# A minibinder against a Chloroflexota Nudix hydrolase domain

The target was a Nudix hydrolase domain-containing protein from Chloroflexota, and the binder was a 93-residue miniprotein.

Target sequence: MDIRVRPTGILIENDRILLVRQYVTATRGWSLPGGKLEAGETIEQCLVREIKEETGLDIQVKELLYVTDRFRGSDIHIVHMSFLVERMGKKPGEFDWNYDDPNPSSSSTKLREIKMVLIDELTAYGFTHVFQQLVKAGFPGRGSYKGDYHAFYGEPPPHERR

Starting binder sequence: SFLDKFTENTVMTEKEFFEYVEKREAALDYVKNSDDEDIEEIKKEAKKEWVTAIKAIEKNLPLFKGDDSEEMEKMKKRAKELIEGMKKVIKSQ

In silico complex, binder last:
């Protein structure tokens, strides 16, 4: 059994939330930016590193919004910790959001795309209605444990929906 | 995404083929070298998807035999190396 902590960032600008997608395979979907906490770093260091790697953005980590967890198969227990993040200013050469497109996007690497997605459209990007409502409400009860990750993302297998 | 447009039966332009090979090369490198936390799941997905990708490359390679350019000859070599690399991953435990 492997236990992992996966910090993620919630960046909201102009009623849109930042999502990332890797195209290593066609089946990988959109998700919150973030990644596995590694030995020797704090959660804040992990978030700054992962979001810089995934999006090119420099961000400031703010408060913890919620914690969820899930098992992935029989071998991995993942604790997701989602933090509010804010951009630390815009430097020349950083990509610029184009809101003429309701969901502007940019390629950050050959295999990775980032997108600012309207909060009202989150369910088209793999998130649940429950998560969409949490975002729209401004994350009441910040820092709380919210249970199963799949309450916010994806659908559990049919036998687990009970 | 760009990759979703192509099946084993899709005929590609030269521009599409170059981009397809480049994206698959980047994916192969990622699978071989990344410390991604999901790497084992990604490998499983890749093994299934790359059977089709190899067939798509193999279908399109002969369509460019009339192009003798140095650029096309380098691309053909890269495509053949890509196929071999992908086959090794498909066969791995």
């Amino acid at each position: 059994m492997d236990i992992r902590v996966r910090p993620t960032g919630i960046l909201i600008e102009n009623d849109r939330i930042l999502l990332v997608r890797q195209y290593v395979t066609a089946t990988r979907g959109w998700s919150l930016p973030g990644g596995k906490l590694e030995a020797g770093e704090t959660i804040e260091q992990c978030l700054v590193r992962e979001i810089k790697e995934e999006t090119g953005l420099d961000i400031q980590v703010k408060e913890l919004l919620y914690v969820t967890d899930r098992f992935r198969g029989s071998d991995i227990h993942i604790v997701h910790m989602s933090f509010l993040v804010e951009r630390m200013g815009k430097k020349p050469g950083e990509f610029d959001w184009n809101y003429d497109d309701p969901n502007p996007s940019s390629s950050s690497t050959k295999l990775r795309e980032i997108k600012m997605v309207l909060i009202d459209e989150l369910t088209a990007y793999g998130f649940t209605h429950v998560f969409q409502q949490l975002v729209k409400a401004g994350f009441p009860g910040r820092g709380s444990y919210k249970g199963d990750y799949h309450a916010f993302y994806g659908e559990p297998p049919p036998h687990e929906r009970r | 995404s760009f990759l979703d447009k192509f099946t084993e039966n899709t005929v590609m332009t030269e521009k599409e083929f170059f981009e397809y090979v480049e994206k698959r090369e980047a994916a192969l490198d990622y699978v071989k070298n990344s410390d991604d936390e999901d790497i084992e799941e990604i490998k499983k997905e890749a093994k299934k998807e790359w059977v089709t990708a190899i067939k798509a490359i193999e279908k399109n390679l002969p369509l460019f035999k009339g192009d003798d350019s140095e650029e096309m000859e380098k691309m053909k070599k890269r495509a053949k190396e890509l196929i071999e690399g992908m086959k090794k991953v498909i066969k791995s435990q």

The site included a stretch of target strand and loop from Gln22 to Arg28, where Tyr23 and Val24, along with Leu111, offered nonpolar surface. It also had a basic region formed by Arg4, Arg6, Arg28, Lys36 and Arg72. The starting binder laid helix 1 against Val24 and Leu111, and helix 2 along Val24 to Arg28, while the acidic loop connecting them met the basic region.

All structures and binding outcomes described here were computed predictions, not measurements. Each mutant was made from the best design so far, called the baseline, and compared with it.

## Helix 1 and the acidic contacts

The first mutant combined Ala27Val and Asp38Asn. Binder Ala27, in helix 1, had rested on target Val24, and Asp38, in the connecting loop, had formed salt bridges with target Arg28 and Arg72. Given these replacements, the mutant was expected to fall far short of the baseline in binding. No reliable bound arrangement emerged. Crowding at Val24 or loss of the negative charge could have been responsible.

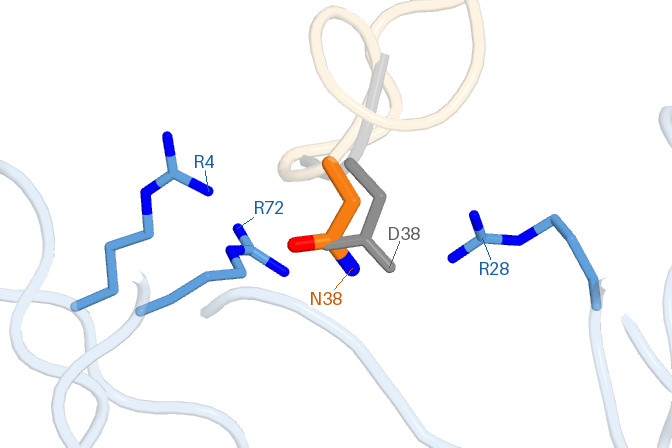
Asp38Asn overlaid on the earlier design's pose, with the old side chain gray, the new one orange, and target Arg4, Arg28 and Arg72 blue. These views use one predicted model apiece and draw its polar contacts as dashes; the discussion ignores those that don't recur across predictions.

Lys23Phe replaced a helix 1 lysine that had only grazed target Lys110 and Leu111. In this mutant, predicted recognition of the target was improved over the baseline. The new ring packed against target Tyr23 and Leu111. It probably suited that nonpolar surface better than a flexible, positively charged side chain beside another lysine. Lys23Phe was carried forward.

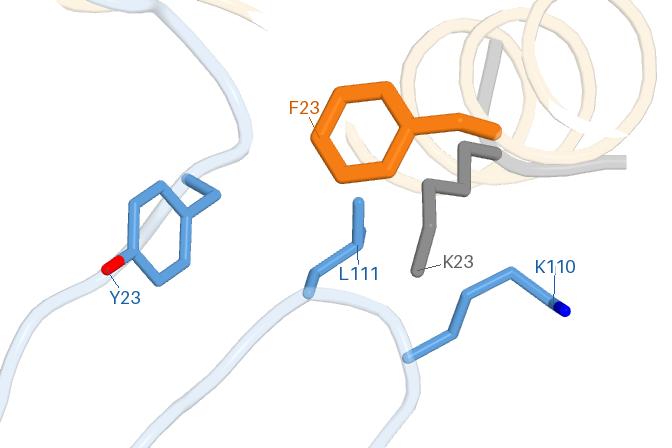
Lys23Phe with target Tyr23, Lys110 and Leu111.

Ala26Lys and Asp38Thr came together. Binder Ala26, in helix 1, had touched target Leu111, while Asp38 in this baseline paired with target Arg4, Arg28 and Arg72. Following these replacements, modelled binding was greatly reduced, and the binder could not be placed with confidence. Both changes made it more positive against a basic site, a plausible cost that could not be assigned to either alone.

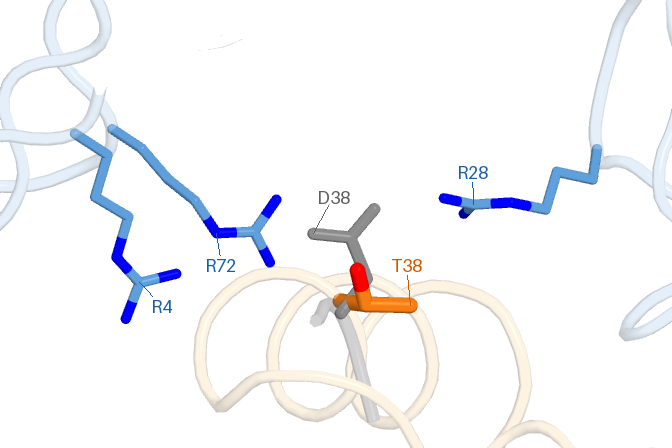
Asp38Thr with target Arg4, Arg28 and Arg72.

Phe23Pro was paired with Glu49Asp. Binder Phe23 had lain against target Tyr23 and Leu111. Glu49, in helix 2, had contacted target Thr25 and Ala26 and hydrogen-bonded to the latter's backbone. Much weaker binding was computed for the pair, with no dependable picture of the complex. Proline removed the aromatic ring and may have distorted helix 1, although the shorter acid could also have contributed.

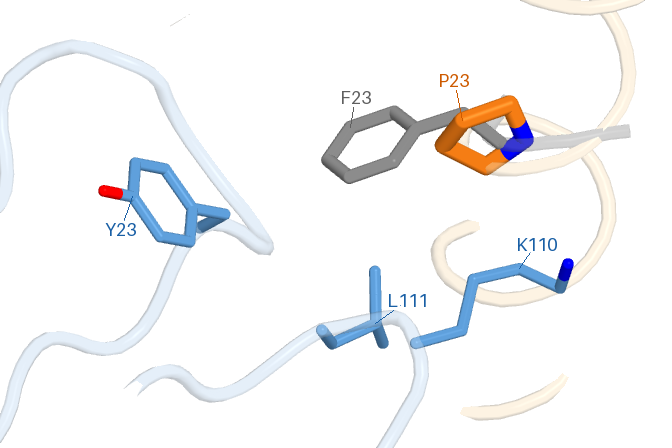
Phe23Pro overlaid on the earlier design's pose, with target Tyr23, Lys110 and Leu111.

Glu49Asp was then made alone, shortening the side chain that reached target Thr25 and Ala26. With this replacement, the modelled association seemed to deteriorate, though less than with the pair. Aspartate kept the same contacts, including the backbone hydrogen bond. Elsewhere, binder Tyr30 gained packing against target Gln22, binder Glu41 gained a salt bridge to target Arg72, and binder Asp38 lost its packing against target Arg28. These shifts did not clearly explain the decline. Glu49 was retained.

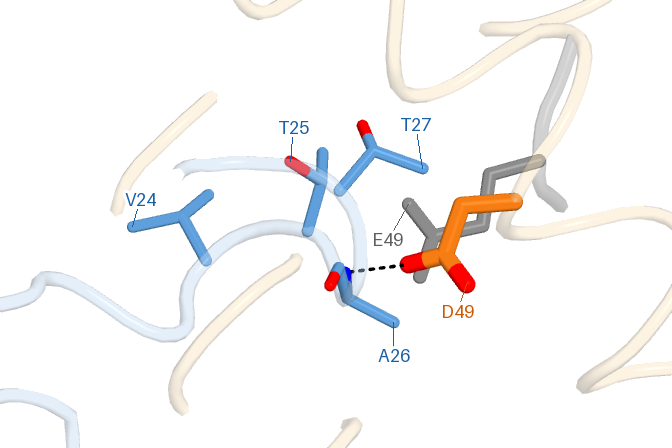
Glu49Asp with target Val24, Thr25, Ala26 and Thr27.

Ala26Glu put an acid in place of the small helix 1 residue touching target Leu111. Predicted binding was sharply down against the baseline. The glutamate contacted target Lys110 and Leu111 without forming a salt bridge, and binder Ala27 lost contact with target Val24. The longer side chain may have kept helix 1 from seating closely, so alanine stayed.

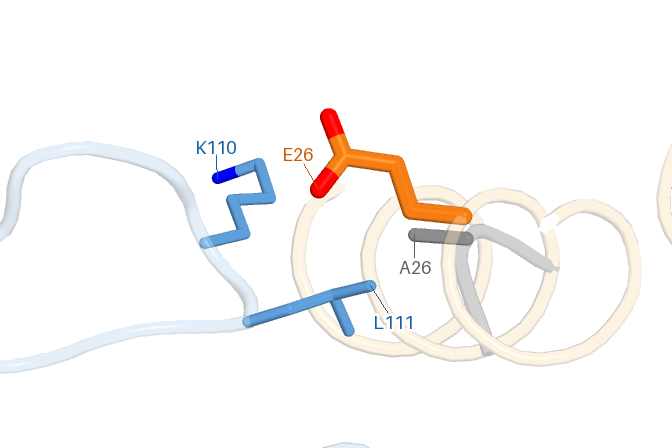
Ala26Glu with target Lys110 and Leu111.

## The helix faces around target Tyr23 to Arg28

Glu45Lys reversed a charge in helix 2, where the glutamate had packed against and hydrogen-bonded to target Thr25 and formed a salt bridge with target Arg28. Given this replacement, the mutant was expected to bind far less well than the baseline. Its position on the target was uncertain. The likely cause was an attraction to Arg28 turned into repulsion.

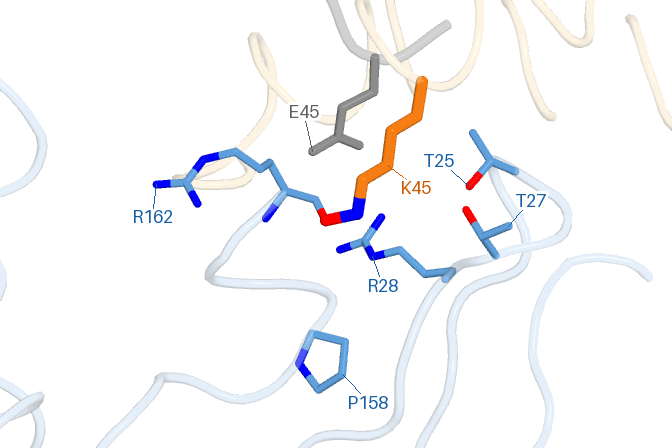
Glu45Lys with target residues including Thr25, Thr27 and Arg28.

Val31Trp enlarged a helix 1 residue that had made only glancing contact with target Val24. In this mutant, predicted recognition was much poorer than in the baseline, and no trustworthy contacts could be read. A light contact need not mean spare room: the indole may have collided with the target or disturbed the binder's own packing.

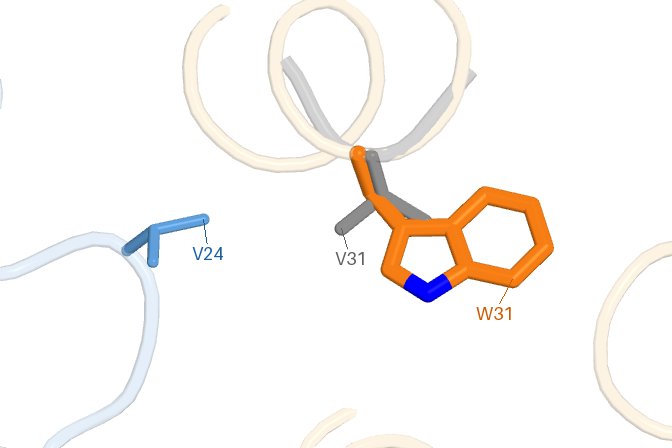
Val31Trp overlaid on the earlier design's pose, with target Val24.

Glu45Gly and Ala46Phe changed neighbours in helix 2. Binder Glu45 had engaged target Thr25 and Arg28, whereas Ala46 had just brushed Thr25. Following the two replacements, computed binding was strongly reduced, with no settled binding mode. Glycine removed the carboxylate and tends to destabilize helices, while phenylalanine added bulk near the target loop. The result fitted a need for Glu45 without isolating it.

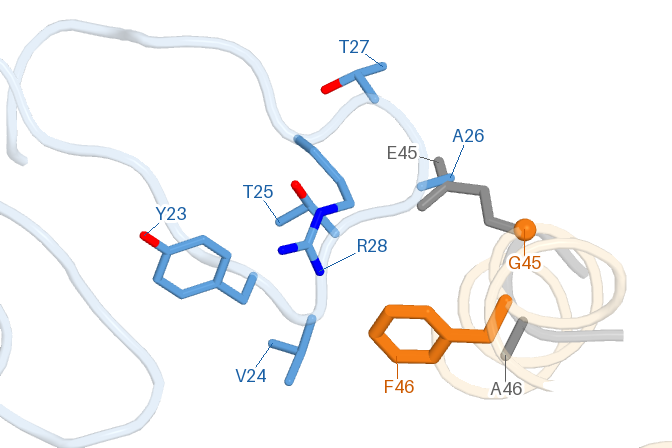
Glu45Gly and Ala46Phe with target Tyr23 through Arg28.

Phe23Tyr and Glu49Ile altered the binder's ring against target Tyr23 and Leu111 and its acid against target Thr25 and Ala26. The computation gave much weaker binding and no convincing complex. Isoleucine's side chain could not hydrogen-bond to the target backbone, and the added hydroxyl may have fitted poorly on a nonpolar surface. Their effects were not separated, and the baseline still carried only Lys23Phe.

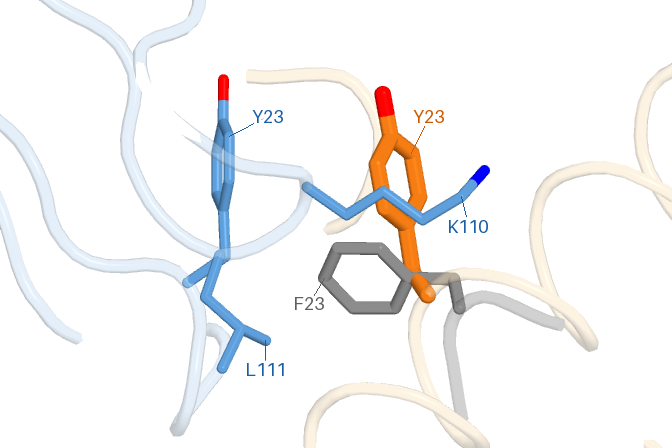
Binder Phe23Tyr with target Tyr23, Lys110 and Leu111.

## The N-terminus, the connecting loop and helix 1

Asp4Val was combined with Glu37Trp. Binder Asp4, in the N-terminal loop, had made no consistent target contact. Glu37, in the connecting loop, had formed a salt bridge with target Arg6, touched Gly35 and Lys36, and hydrogen-bonded to the Lys36 backbone, while its own backbone bonded to target Arg4. With these replacements, the predicted association seemed to improve.

Val4 packed against target Tyr23, Thr25 and Ala26. Trp37 kept the backbone bond to Arg4 and lay against target Arg6, Lys36, Arg72 and Ile78. Binder Ser1 gained a backbone hydrogen bond to target Tyr23, and binder Glu40 a salt bridge to target Arg4, although binder Asp35 came near the like-charged target Glu38. Arginine and lysine offer an indole both aliphatic surface and positive charge, so the new packing may have outweighed the lost Arg6 salt bridge. Neither replacement could be credited alone, and both were carried forward.

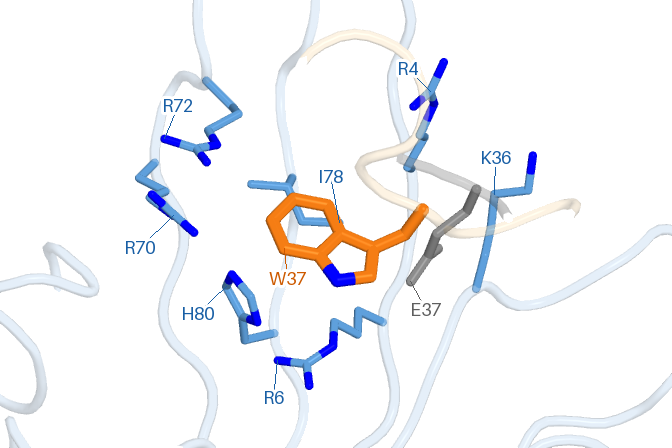
Glu37Trp with target residues including Arg4, Arg6, Lys36, Arg72 and Ile78.

Ser1Met and Ala26Trp enlarged two small residues. Binder Ser1 had met target Tyr23 through packing and a backbone hydrogen bond, and binder Ala26 had sat against target Lys110 and Leu111. Predicted binding was far down relative to the baseline, and the bound geometry was unresolved. Crowding at position 26 would agree with the lysine and glutamate mutants, though methionine's share was unknown.

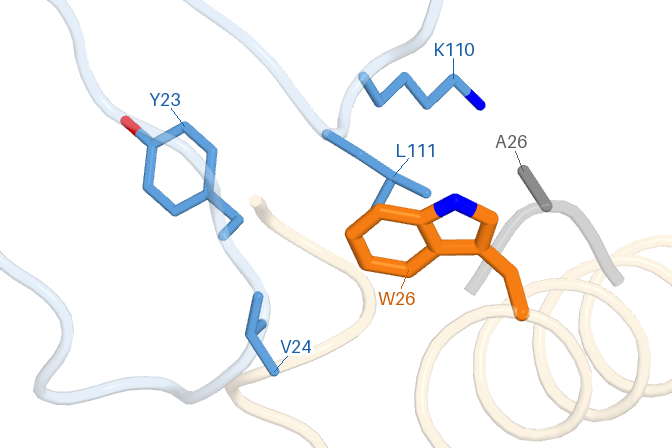
Ala26Trp with target Tyr23, Val24, Lys110 and Leu111.

Ser1Asn and Glu22Lys changed that same contact with target Tyr23 and a helix 1 glutamate that had scarcely reached target Lys110. Given the pair, the mutant was expected to roughly equal the baseline in binding. Asn1 still packed against Tyr23 but hydrogen-bonded to the target Lys110 backbone instead, and Lys22 made no lasting contact. Binder Phe23 picked up target Lys110, while binder Ala26 exchanged Lys110 for Thr109. These trades apparently balanced, and neither replacement was kept.

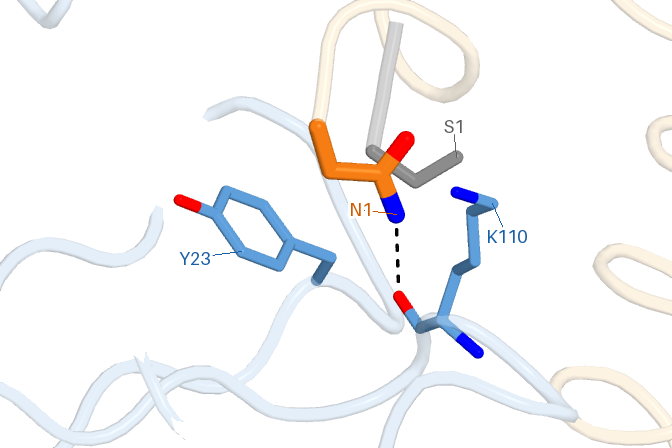
Ser1Asn with target Tyr23 and Lys110.

## From the connecting loop into helix 2

Asp36Asn neutralized a binder loop residue in marginal contact with target Arg4 and Gln22. In this mutant, modelled recognition was far poorer than in the baseline. Asn36 had no stable target contact, binder Glu40 lost its salt bridge to target Arg4, and binder Ala26 lost touch with target Lys110. Aspartate may have helped shape the loop or supplied charge near the basic region, but its direct contacts did not account for so large a drop.

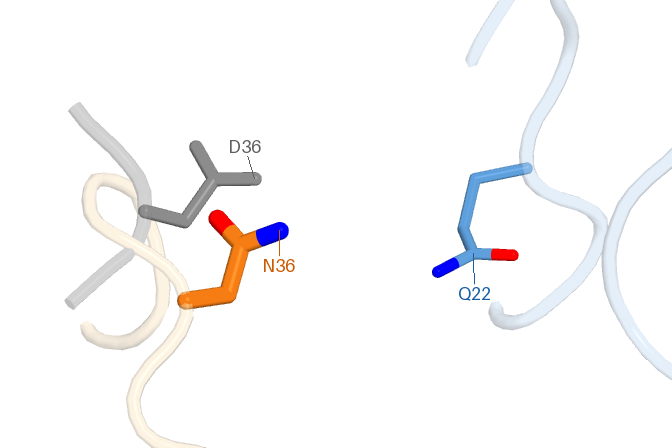
Asp36Asn with target Gln22.

Ile42Val removed one carbon from a helix 2 side chain that had packed against target Val24 and Arg28. Following this replacement, predicted binding was greatly reduced, leaving no credible placement to inspect. Isoleucine's full length was probably needed to fill the space against those residues.

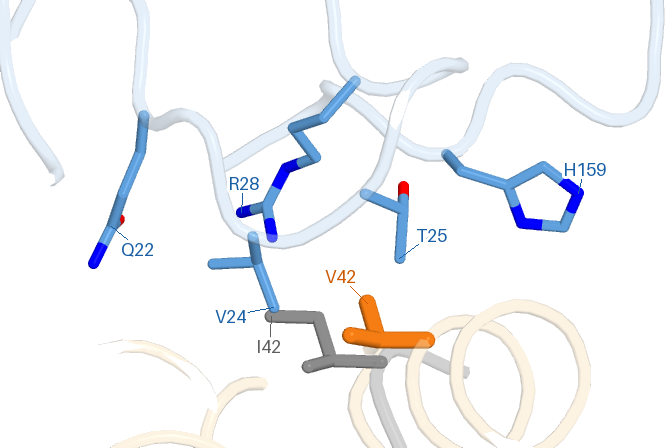
Ile42Val with target residues including Gln22, Val24, Thr25 and Arg28.

Asp36Glu and Ile42Leu lengthened the binder's acid near target Arg4 and Gln22 and reshaped its nonpolar contact with target Val24 and Arg28. Far weaker binding was computed, without a well-defined complex. Charge and hydrophobic character were preserved, which suggested that exact shape mattered at one or both positions. The baseline was unchanged.

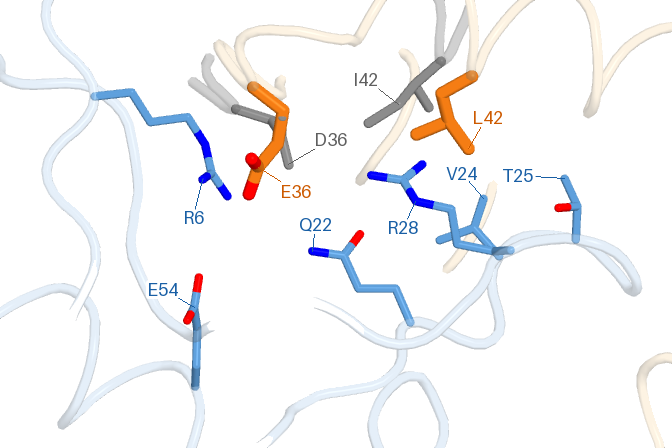
Ile42Leu and Asp36Glu with target residues including Arg6, Gln22, Val24 and Arg28.

## The whole interface

The best design carried Asp4Val, Lys23Phe and Glu37Trp. It was predicted to bind far better than the starting design, and its interface was modelled with confidence.

Final binder sequence: SFLVKFTENTVMTEKEFFEYVEFREAALDYVKNSDDWDIEEIKKEAKKEWVTAIKAIEKNLPLFKGDDSEEMEKMKKRAKELIEGMKKVIKSQ

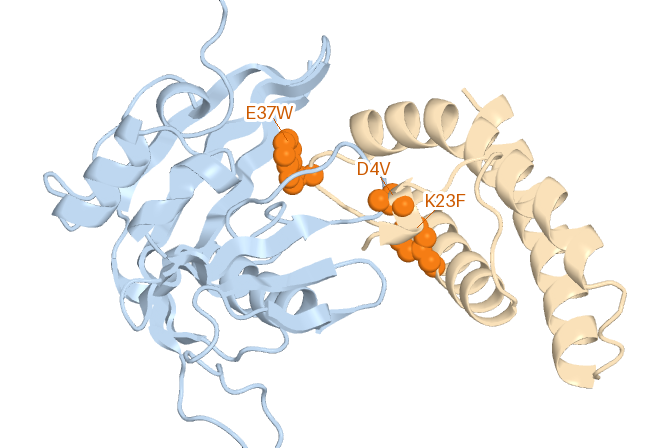
The final complex, with the target pale blue, the binder pale orange, and side chains that differ from the start shown as orange spheres.

The predictions favored a close nonpolar fit around target Tyr23, Val24 and Leu111, with phenylalanine at binder position 23, a small residue at 26 and isoleucine at 42. Binder Ala27 and Tyr30 completed that surface, although the first was changed only in a pair and the second never. Valine at 4 and tryptophan at 37 were favored together, extending the packing over the target loop and into the basic region.

They also favored acids at particular binder positions: Glu45 against target Thr25 and Arg28, Glu49 at the target Ala26 backbone, and Asp36 in the connecting loop. Binder Asp38, facing target Arg28 and Arg72, appeared to belong with them, on the evidence of paired mutants only. Positions 1 and 22 tolerated the one polar pair tried.

The changes to avoid, according to the predictions, were added bulk at binder positions 26 and 31, positive charge at 45, and probably proline within helix 1. Even conservative replacements at 36, 42 and 49 cost predicted binding, so neither chemical similarity nor a light target contact marked a position as free to change.